User: What chemical problem does this site on the Bacillota phage head-tail adapter protein pose for a minibinder?

Reply: Exposed aromatic rings lie among charged and amide side chains, so a binder must cover greasy patches while satisfying the polar groups beside them. Every structure and effect on binding described here is a computational prediction, not an experimental measurement.

User: These are the sequences.

Target: MFRNKVIEIWKKGEKKEGSFGQAVEGKPKLIKTIKVNVQPYFSEEALKDYGFTVDCEKVIFMDVEDINIDTHFIVYRGKKYEIKKIIEWNEYQEVLVHHV

Starting binder: EPVRVRVLRGKRETDEGLILRFQILVEVRLGQPIDFELNGRRVRSIADLRAAANDIAEEARRRLSNLRRVVARLTEDPEERTLYVRVTIDALL

What happens with binder Arg21 to Tyr and Tyr84 to Val?

Reply: Arg21 hydrogen-bonds to target Tyr50, lies against Trp89 and forms a salt bridge with Glu94. Tyr84 hydrogen-bonds to target Lys5 and rests on Gln39 and Pro40. The design ranks far lower, with no reliable pose. Losing arginine's charge or tyrosine's reach could explain it. The start remains the baseline, which changes only when a design outranks it.

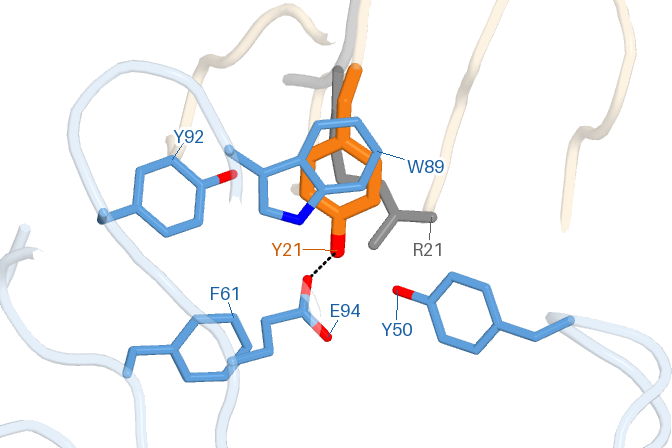
Arg21 to Tyr near target Tyr50, Trp89 and Glu94, with the old side chain gray, the new one orange and target residues blue. These views use one predicted model apiece and draw its polar contacts as dashes; the text follows the consensus of the predictions, so the two can differ.

User: And Arg21 to Tyr with Gly10 to Tyr and Val28 to Met?

Reply: Gly10 only grazes target Trp89, Asn90 and Tyr92, while Val28 has no consistent partner. The predicted loss is large, and no dependable pose emerges. Replacing Arg21 is the shared suspect, though a ring at position 10 might also crowd the target.

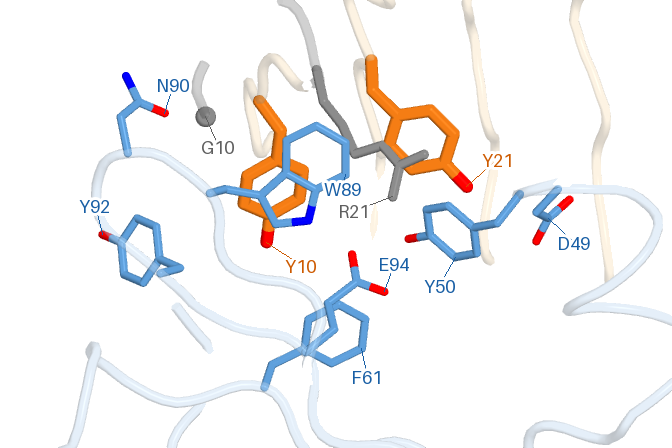
Arg21 to Tyr and Gly10 to Tyr near target Tyr50, Trp89 and Asn90.

User: What about Arg4 to Phe and Arg29 to Ile?

Reply: Arg4 leans on target Phe2, and Arg29 makes no lasting contact. This design ranks higher and becomes the baseline. Phe4 just brushes target Arg3, Asn4 and Asn37, and Ile29 stays off the interface, so the contacts leave the gain unexplained.

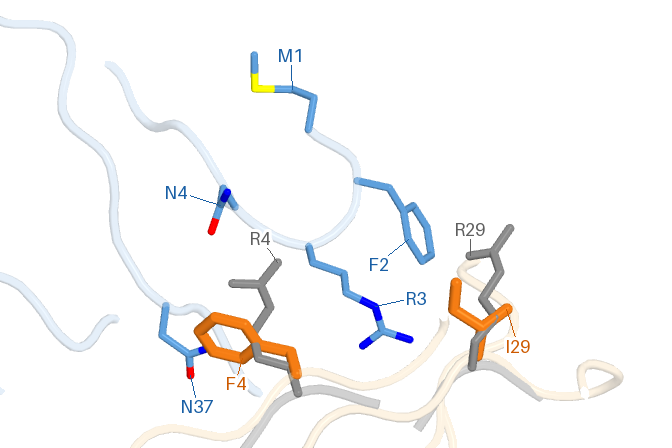
Arg4 to Phe and Arg29 to Ile, with target Phe2, Arg3 and Asn4.

User: Ile19 to Phe and Leu25 to Val?

Reply: Ile19 sits against target Trp89, and Leu25 against Phe61. Predicted affinity decreases sharply. Phe19 still meets Trp89, but Val25 only skims Gln39, and binder Arg12 leaves target Ile87. Valine may be too short to cover Phe61, although the mutations are not separated.

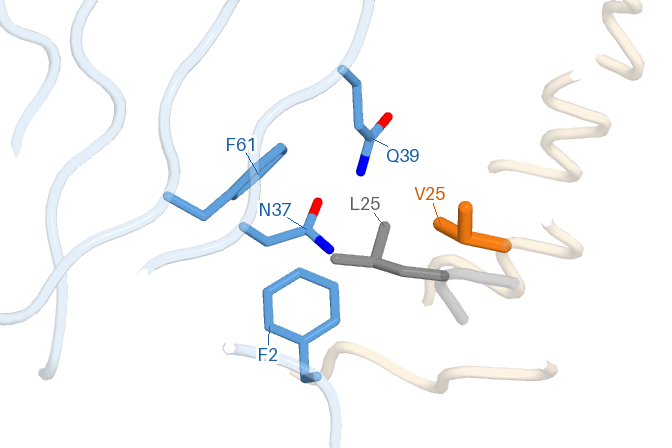
Leu25 to Val near target Gln39 and Phe61.

User: How about Glu1 to Asp, Arg21 to Tyr and Leu25 to Lys?

Reply: Glu1 has no regular partner, Arg21 spans target Tyr50, Trp89 and Glu94, and Leu25 covers Phe61. The calculation strongly disfavors this design and cannot place it confidently. It gives up Arg21's salt bridge and puts charge at a hydrophobic contact, and either could be costly.

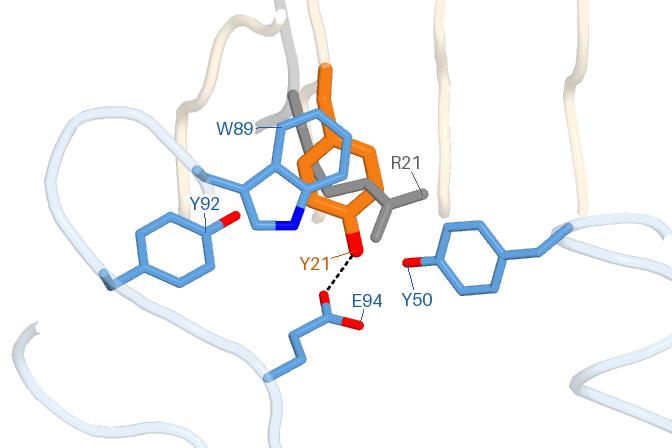
Arg21 to Tyr beside target Tyr50, Trp89 and Glu94.

User: Glu80 to Tyr with Tyr84 to Leu?

Reply: Glu80 pairs with target Arg77, while Tyr84 contacts Lys5, Gln39 and Pro40. The design ranks far worse, and its position is uncertain. Tyrosine lacks Glu80's charge and leucine lacks Tyr84's hydroxyl, so lost polar bonds are a plausible cause.

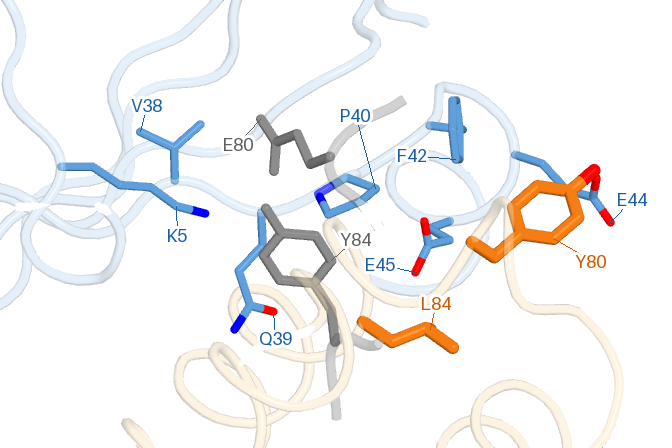
Tyr84 to Leu and Glu80 to Tyr, overlaid on the baseline pose, with target Lys5, Gln39 and Pro40.

User: What do Phe4 to Pro and Ile29 to Arg do?

Reply: Phe4 lightly touches target Arg3, Asn4 and Asn37, and Ile29 has no stable contact. The ranking is essentially unchanged, so the baseline stays. Pro4 grazes target Phe2, and Arg29 finds no partner. Other contacts reshuffle, but neither the ring nor the isoleucine appears essential.

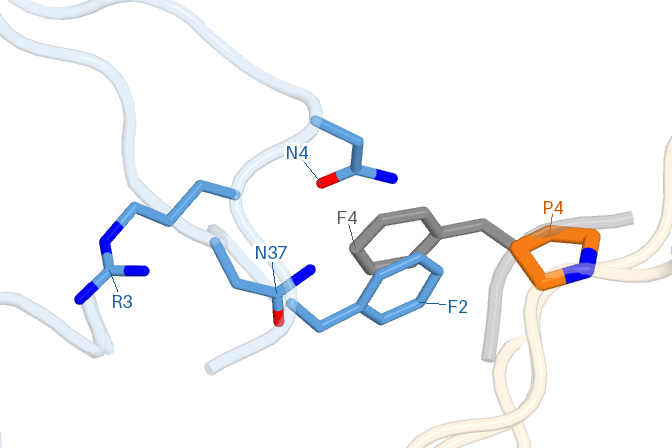
Phe4 to Pro near target Phe2, Arg3 and Asn4.

User: And Lys11 to Leu with Ile29 to Arg?

Reply: Lys11 rests on target Asn90 and hydrogen-bonds to it through the backbone, while Ile29 is off the interface. Predicted affinity holds about level, and neither mutation is kept. Leu11 preserves those contacts, probably because main-chain bonds do not need lysine's charge.

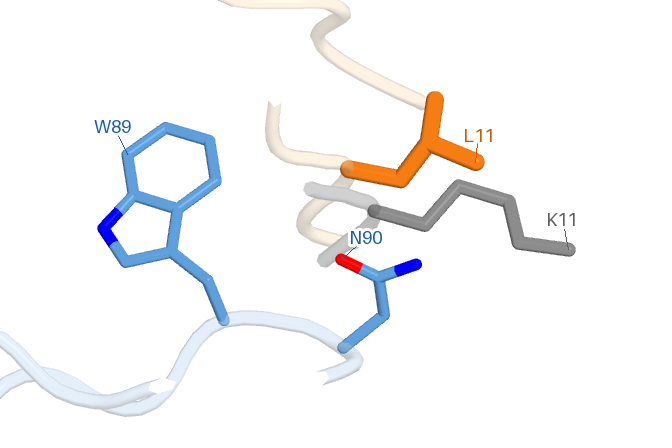
Lys11 to Leu beside target Trp89 and Asn90.

User: Suppose Lys11 to Leu comes with Ala57 to Met and Arg73 to Ile?

Reply: Lys11 holds target Asn90, Ala57 has no steady partner, and Arg73 lies along target Glu45 in a salt bridge. The result is a predicted gain, and all three enter the baseline. Leu11 keeps Asn90, Met57 stays clear of the target, and Ile73 still packs against Glu45. Binder Glu27 gains a hydrogen bond to target Gln39 as Arg86 loses its own. The Arg73 salt bridge seems dispensable, but no single mutation can take the credit.

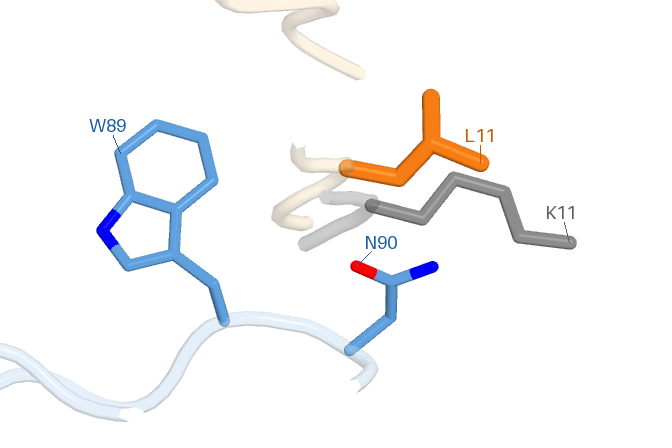
Lys11 to Leu, with target Trp89 and Asn90.

User: Gln23 to Leu and Glu27 to Pro?

Reply: Gln23 touches target Phe61 and hydrogen-bonds to Glu94. Glu27 hydrogen-bonds to target Asn4, Asn37 and Gln39 and pairs with Lys5. This design ranks much lower, without a trustworthy pose. Neither new side chain can make those polar bonds, and proline may also distort the strand.

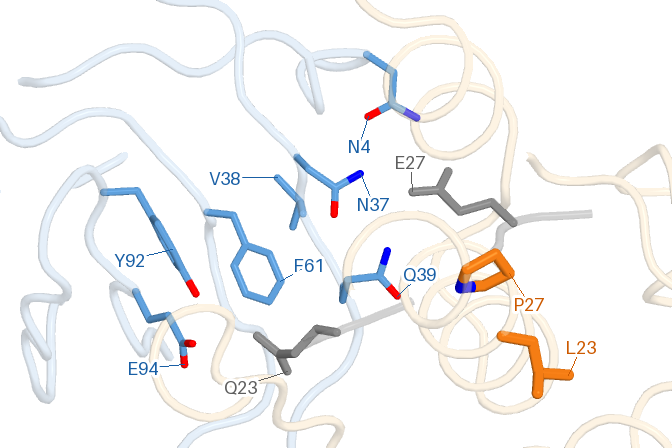
Glu27 to Pro and Gln23 to Leu, overlaid on the baseline pose, with target Asn37, Gln39 and Glu94.

User: What of Ile19 to Lys, Arg21 to Ile and Leu25 to Trp?

Reply: Ile19 and Arg21 both lie on target Trp89, Arg21 also bonds to Tyr50, and Leu25 meets Phe61. There is a large predicted loss. The binder shifts: Lys19 bonds to the backbone of target Lys48, Ile21 meets Asp49 and Tyr50, and Trp25 spreads over Gln39, Tyr41, Val59 and Phe61. Binder Leu8 leaves Phe61, and Leu11 loses its bonds to Asn90. The new contacts apparently cannot replace the original fit.

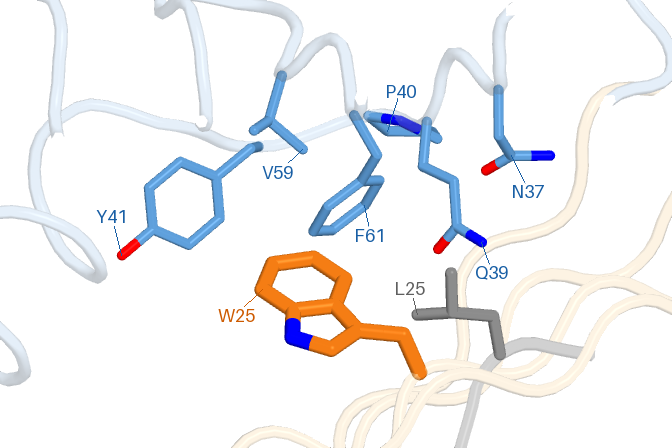
Leu25 to Trp among target Gln39, Tyr41, Val59 and Phe61.

User: Arg6 to Ala and Leu11 to Ala?

Reply: Arg6 lies against target Met1 and Phe2 and bonds to the Met1 backbone, while Leu11 holds Asn90. Predicted affinity increases, making this the baseline. Ala6 still touches Phe2, Ala11 keeps the Asn90 contacts, and binder Arg69 now reaches target Lys48. Long side chains seem unnecessary at both mutated positions, though the source of the gain is unclear.

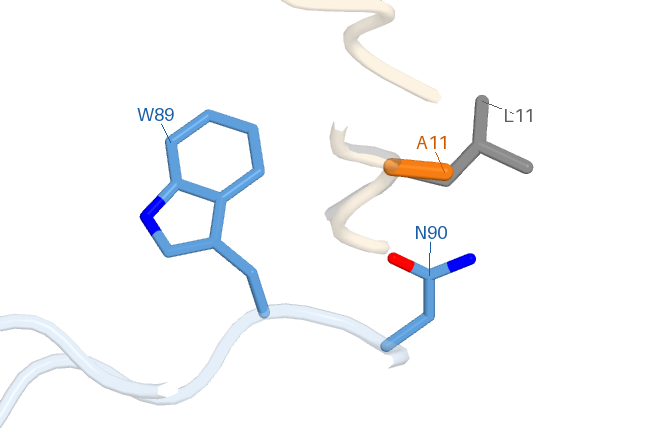
Leu11 to Ala beside target Trp89 and Asn90.

User: And Leu8 to Phe with Gln23 to Glu?

Reply: Leu8 nestles among target Phe2, Phe61 and Tyr92, and Gln23 rests on Phe61. The design is heavily disfavored by the calculation. Phe8 holds no steady contact, and Glu23 only brushes target Gln39 and Phe61. Binder Ile19 and Leu25 also lose their aromatic partners. The ring may fit poorly, or the new acid may be repelled by target Glu94.

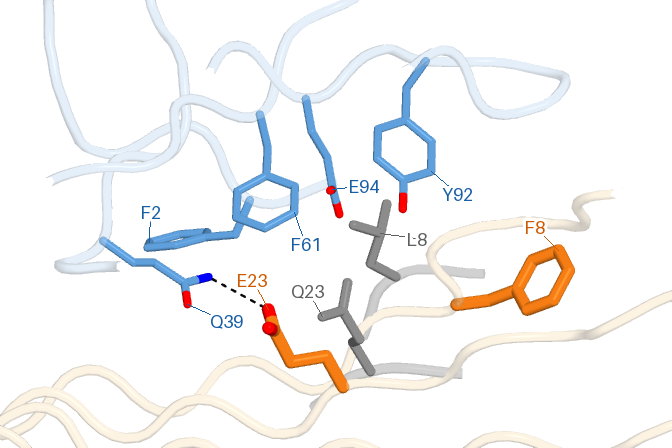
Leu8 to Phe and Gln23 to Glu near target Phe2, Phe61, Tyr92 and Glu94.

User: Glu80 to Gln and Arg86 to His?

Reply: Glu80 bonds to target Tyr76 and pairs with Arg77. Arg86 bonds to the target's Pro40 backbone, lies on Tyr41 and pairs with Glu45. The design ranks worse. Gln80 still contacts Arg77 through a hydrogen bond, while His86 meets Phe61 instead. Both positions give up their salt bridges, which likely contributes.

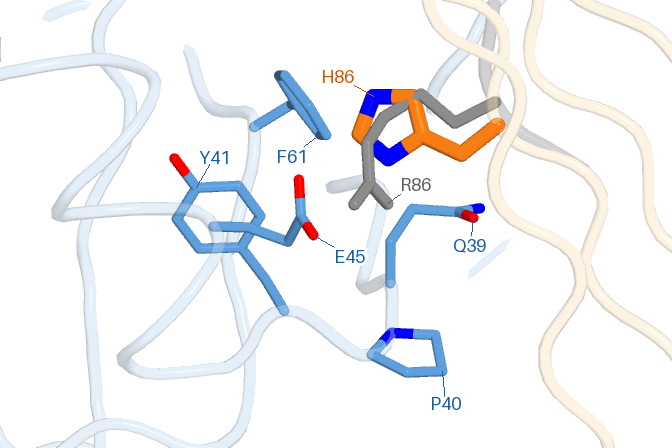
Arg86 to His near target Pro40, Tyr41, Glu45 and Phe61.

User: What about Val7 to Met and Glu80 to Trp?

Reply: Val7 has no consistent target contact, whereas Glu80 engages target Tyr76 and Arg77. Predicted affinity drops steeply, and no convincing pose is found. A bulky neutral ring cannot balance Arg77's charge, which is a likely cause, though Met7 could also disturb the fold.

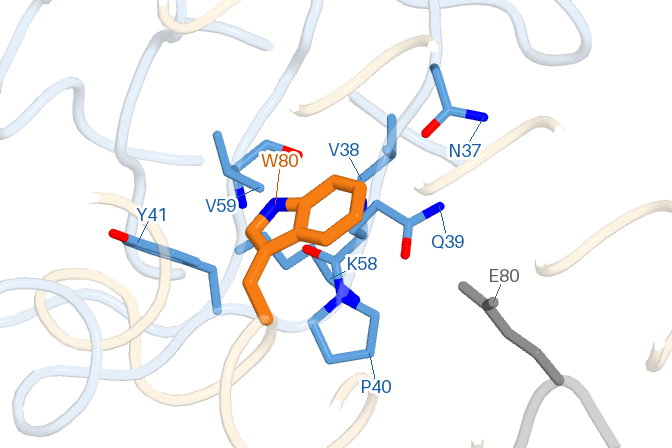
Glu80 to Trp, overlaid on the baseline pose, with target Gln39, Pro40 and Lys58.

User: Phe4 to Gln and Arg69 to Phe?

Reply: Phe4 now rests on target Phe2 and Asn4. Arg69 lies along target Lys48 and Asp49, pairing with the latter. The design ranks about the same, leaving the baseline in place. Gln4 keeps Phe2 and hydrogen-bonds to Asn4, while Phe69 lies on Asp49. Both positions look tolerant, unless opposing effects cancel.

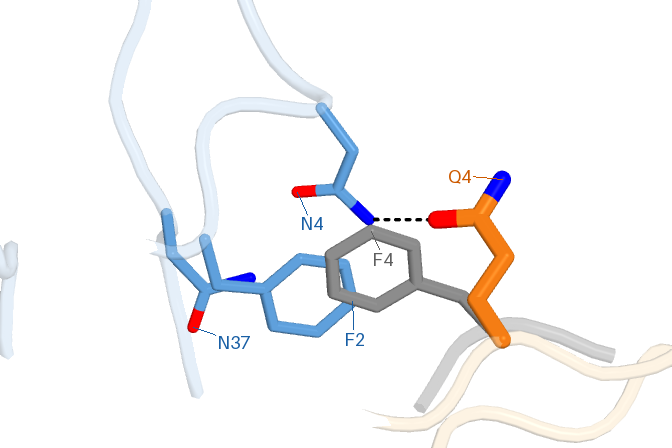
Phe4 to Gln near target Phe2, Asn4 and Asn37.

User: And Thr75 to Phe with Glu80 to Trp?

Reply: Thr75 sits on target Pro40, and Glu80 engages Tyr76 and Arg77. The predicted loss is severe, with no credible pose. Every design with an aromatic at position 80 behaves this way, which implicates that mutation, although crowding by Phe75 may contribute.

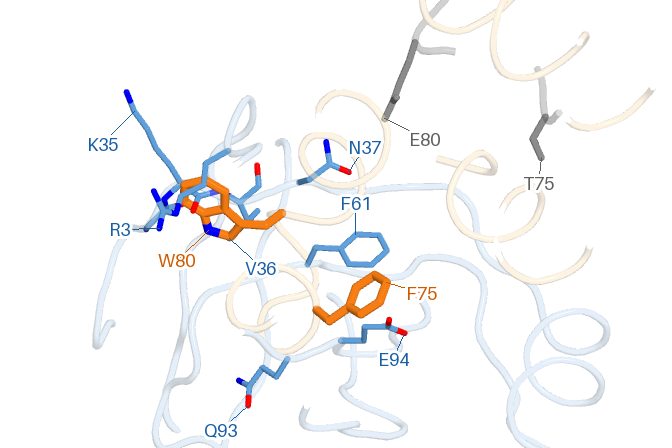
Thr75 to Phe and Glu80 to Trp, overlaid on the baseline pose, with target Val36, Asn37 and Phe61.

User: Which design comes out best overall?

Reply: It carries Arg4 to Phe, Arg6 to Ala, Lys11 to Ala, Arg29 to Ile, Ala57 to Met and Arg73 to Ile. It ranks far higher than the start, with a confidently predicted interface.

Final binder: EPVFVAVLRGARETDEGLILRFQILVEVILGQPIDFELNGRRVRSIADLRAAANDIMEEARRRLSNLRRVVAILTEDPEERTLYVRVTIDALL

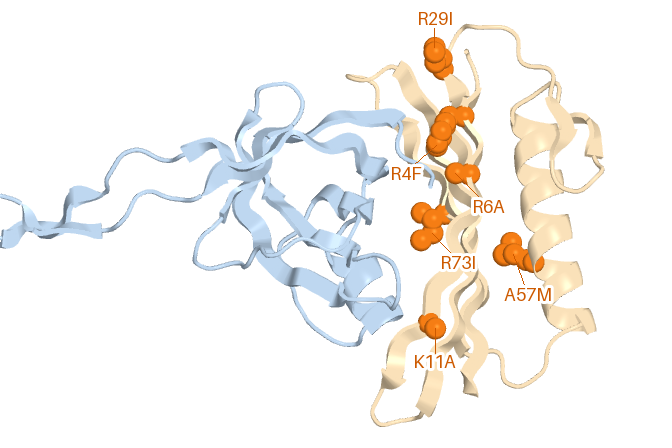
The final complex, with the target pale blue, the binder pale orange and side chains that differ from the start as orange spheres.

User: So what does this target want from a binder?

Reply: The predictions favor medium-sized aliphatic side chains on its aromatics: binder Leu8 and Leu25 at target Phe61, and Ile19 at Trp89. Around these, they favor binder Arg21 at target Tyr50 and Glu94, neutral Gln23 beside Phe61, Glu27 at Lys5 and the nearby amides, Glu80 at Arg77, Tyr84 over Gln39 and Pro40, and Arg86 at Glu45. Binder position 11 grips target Asn90 through its backbone, so alanine suffices. Positions 4, 29 and 69 appear permissive, and positions 6 and 73 do not need arginine.

Because the mutations come in groups, these individual roles are inferences. The calculations disfavor designs that replace Arg21 or Tyr84, put an aromatic at 8 or 80 or a proline at 27, or make Leu25 shorter, bulkier or charged.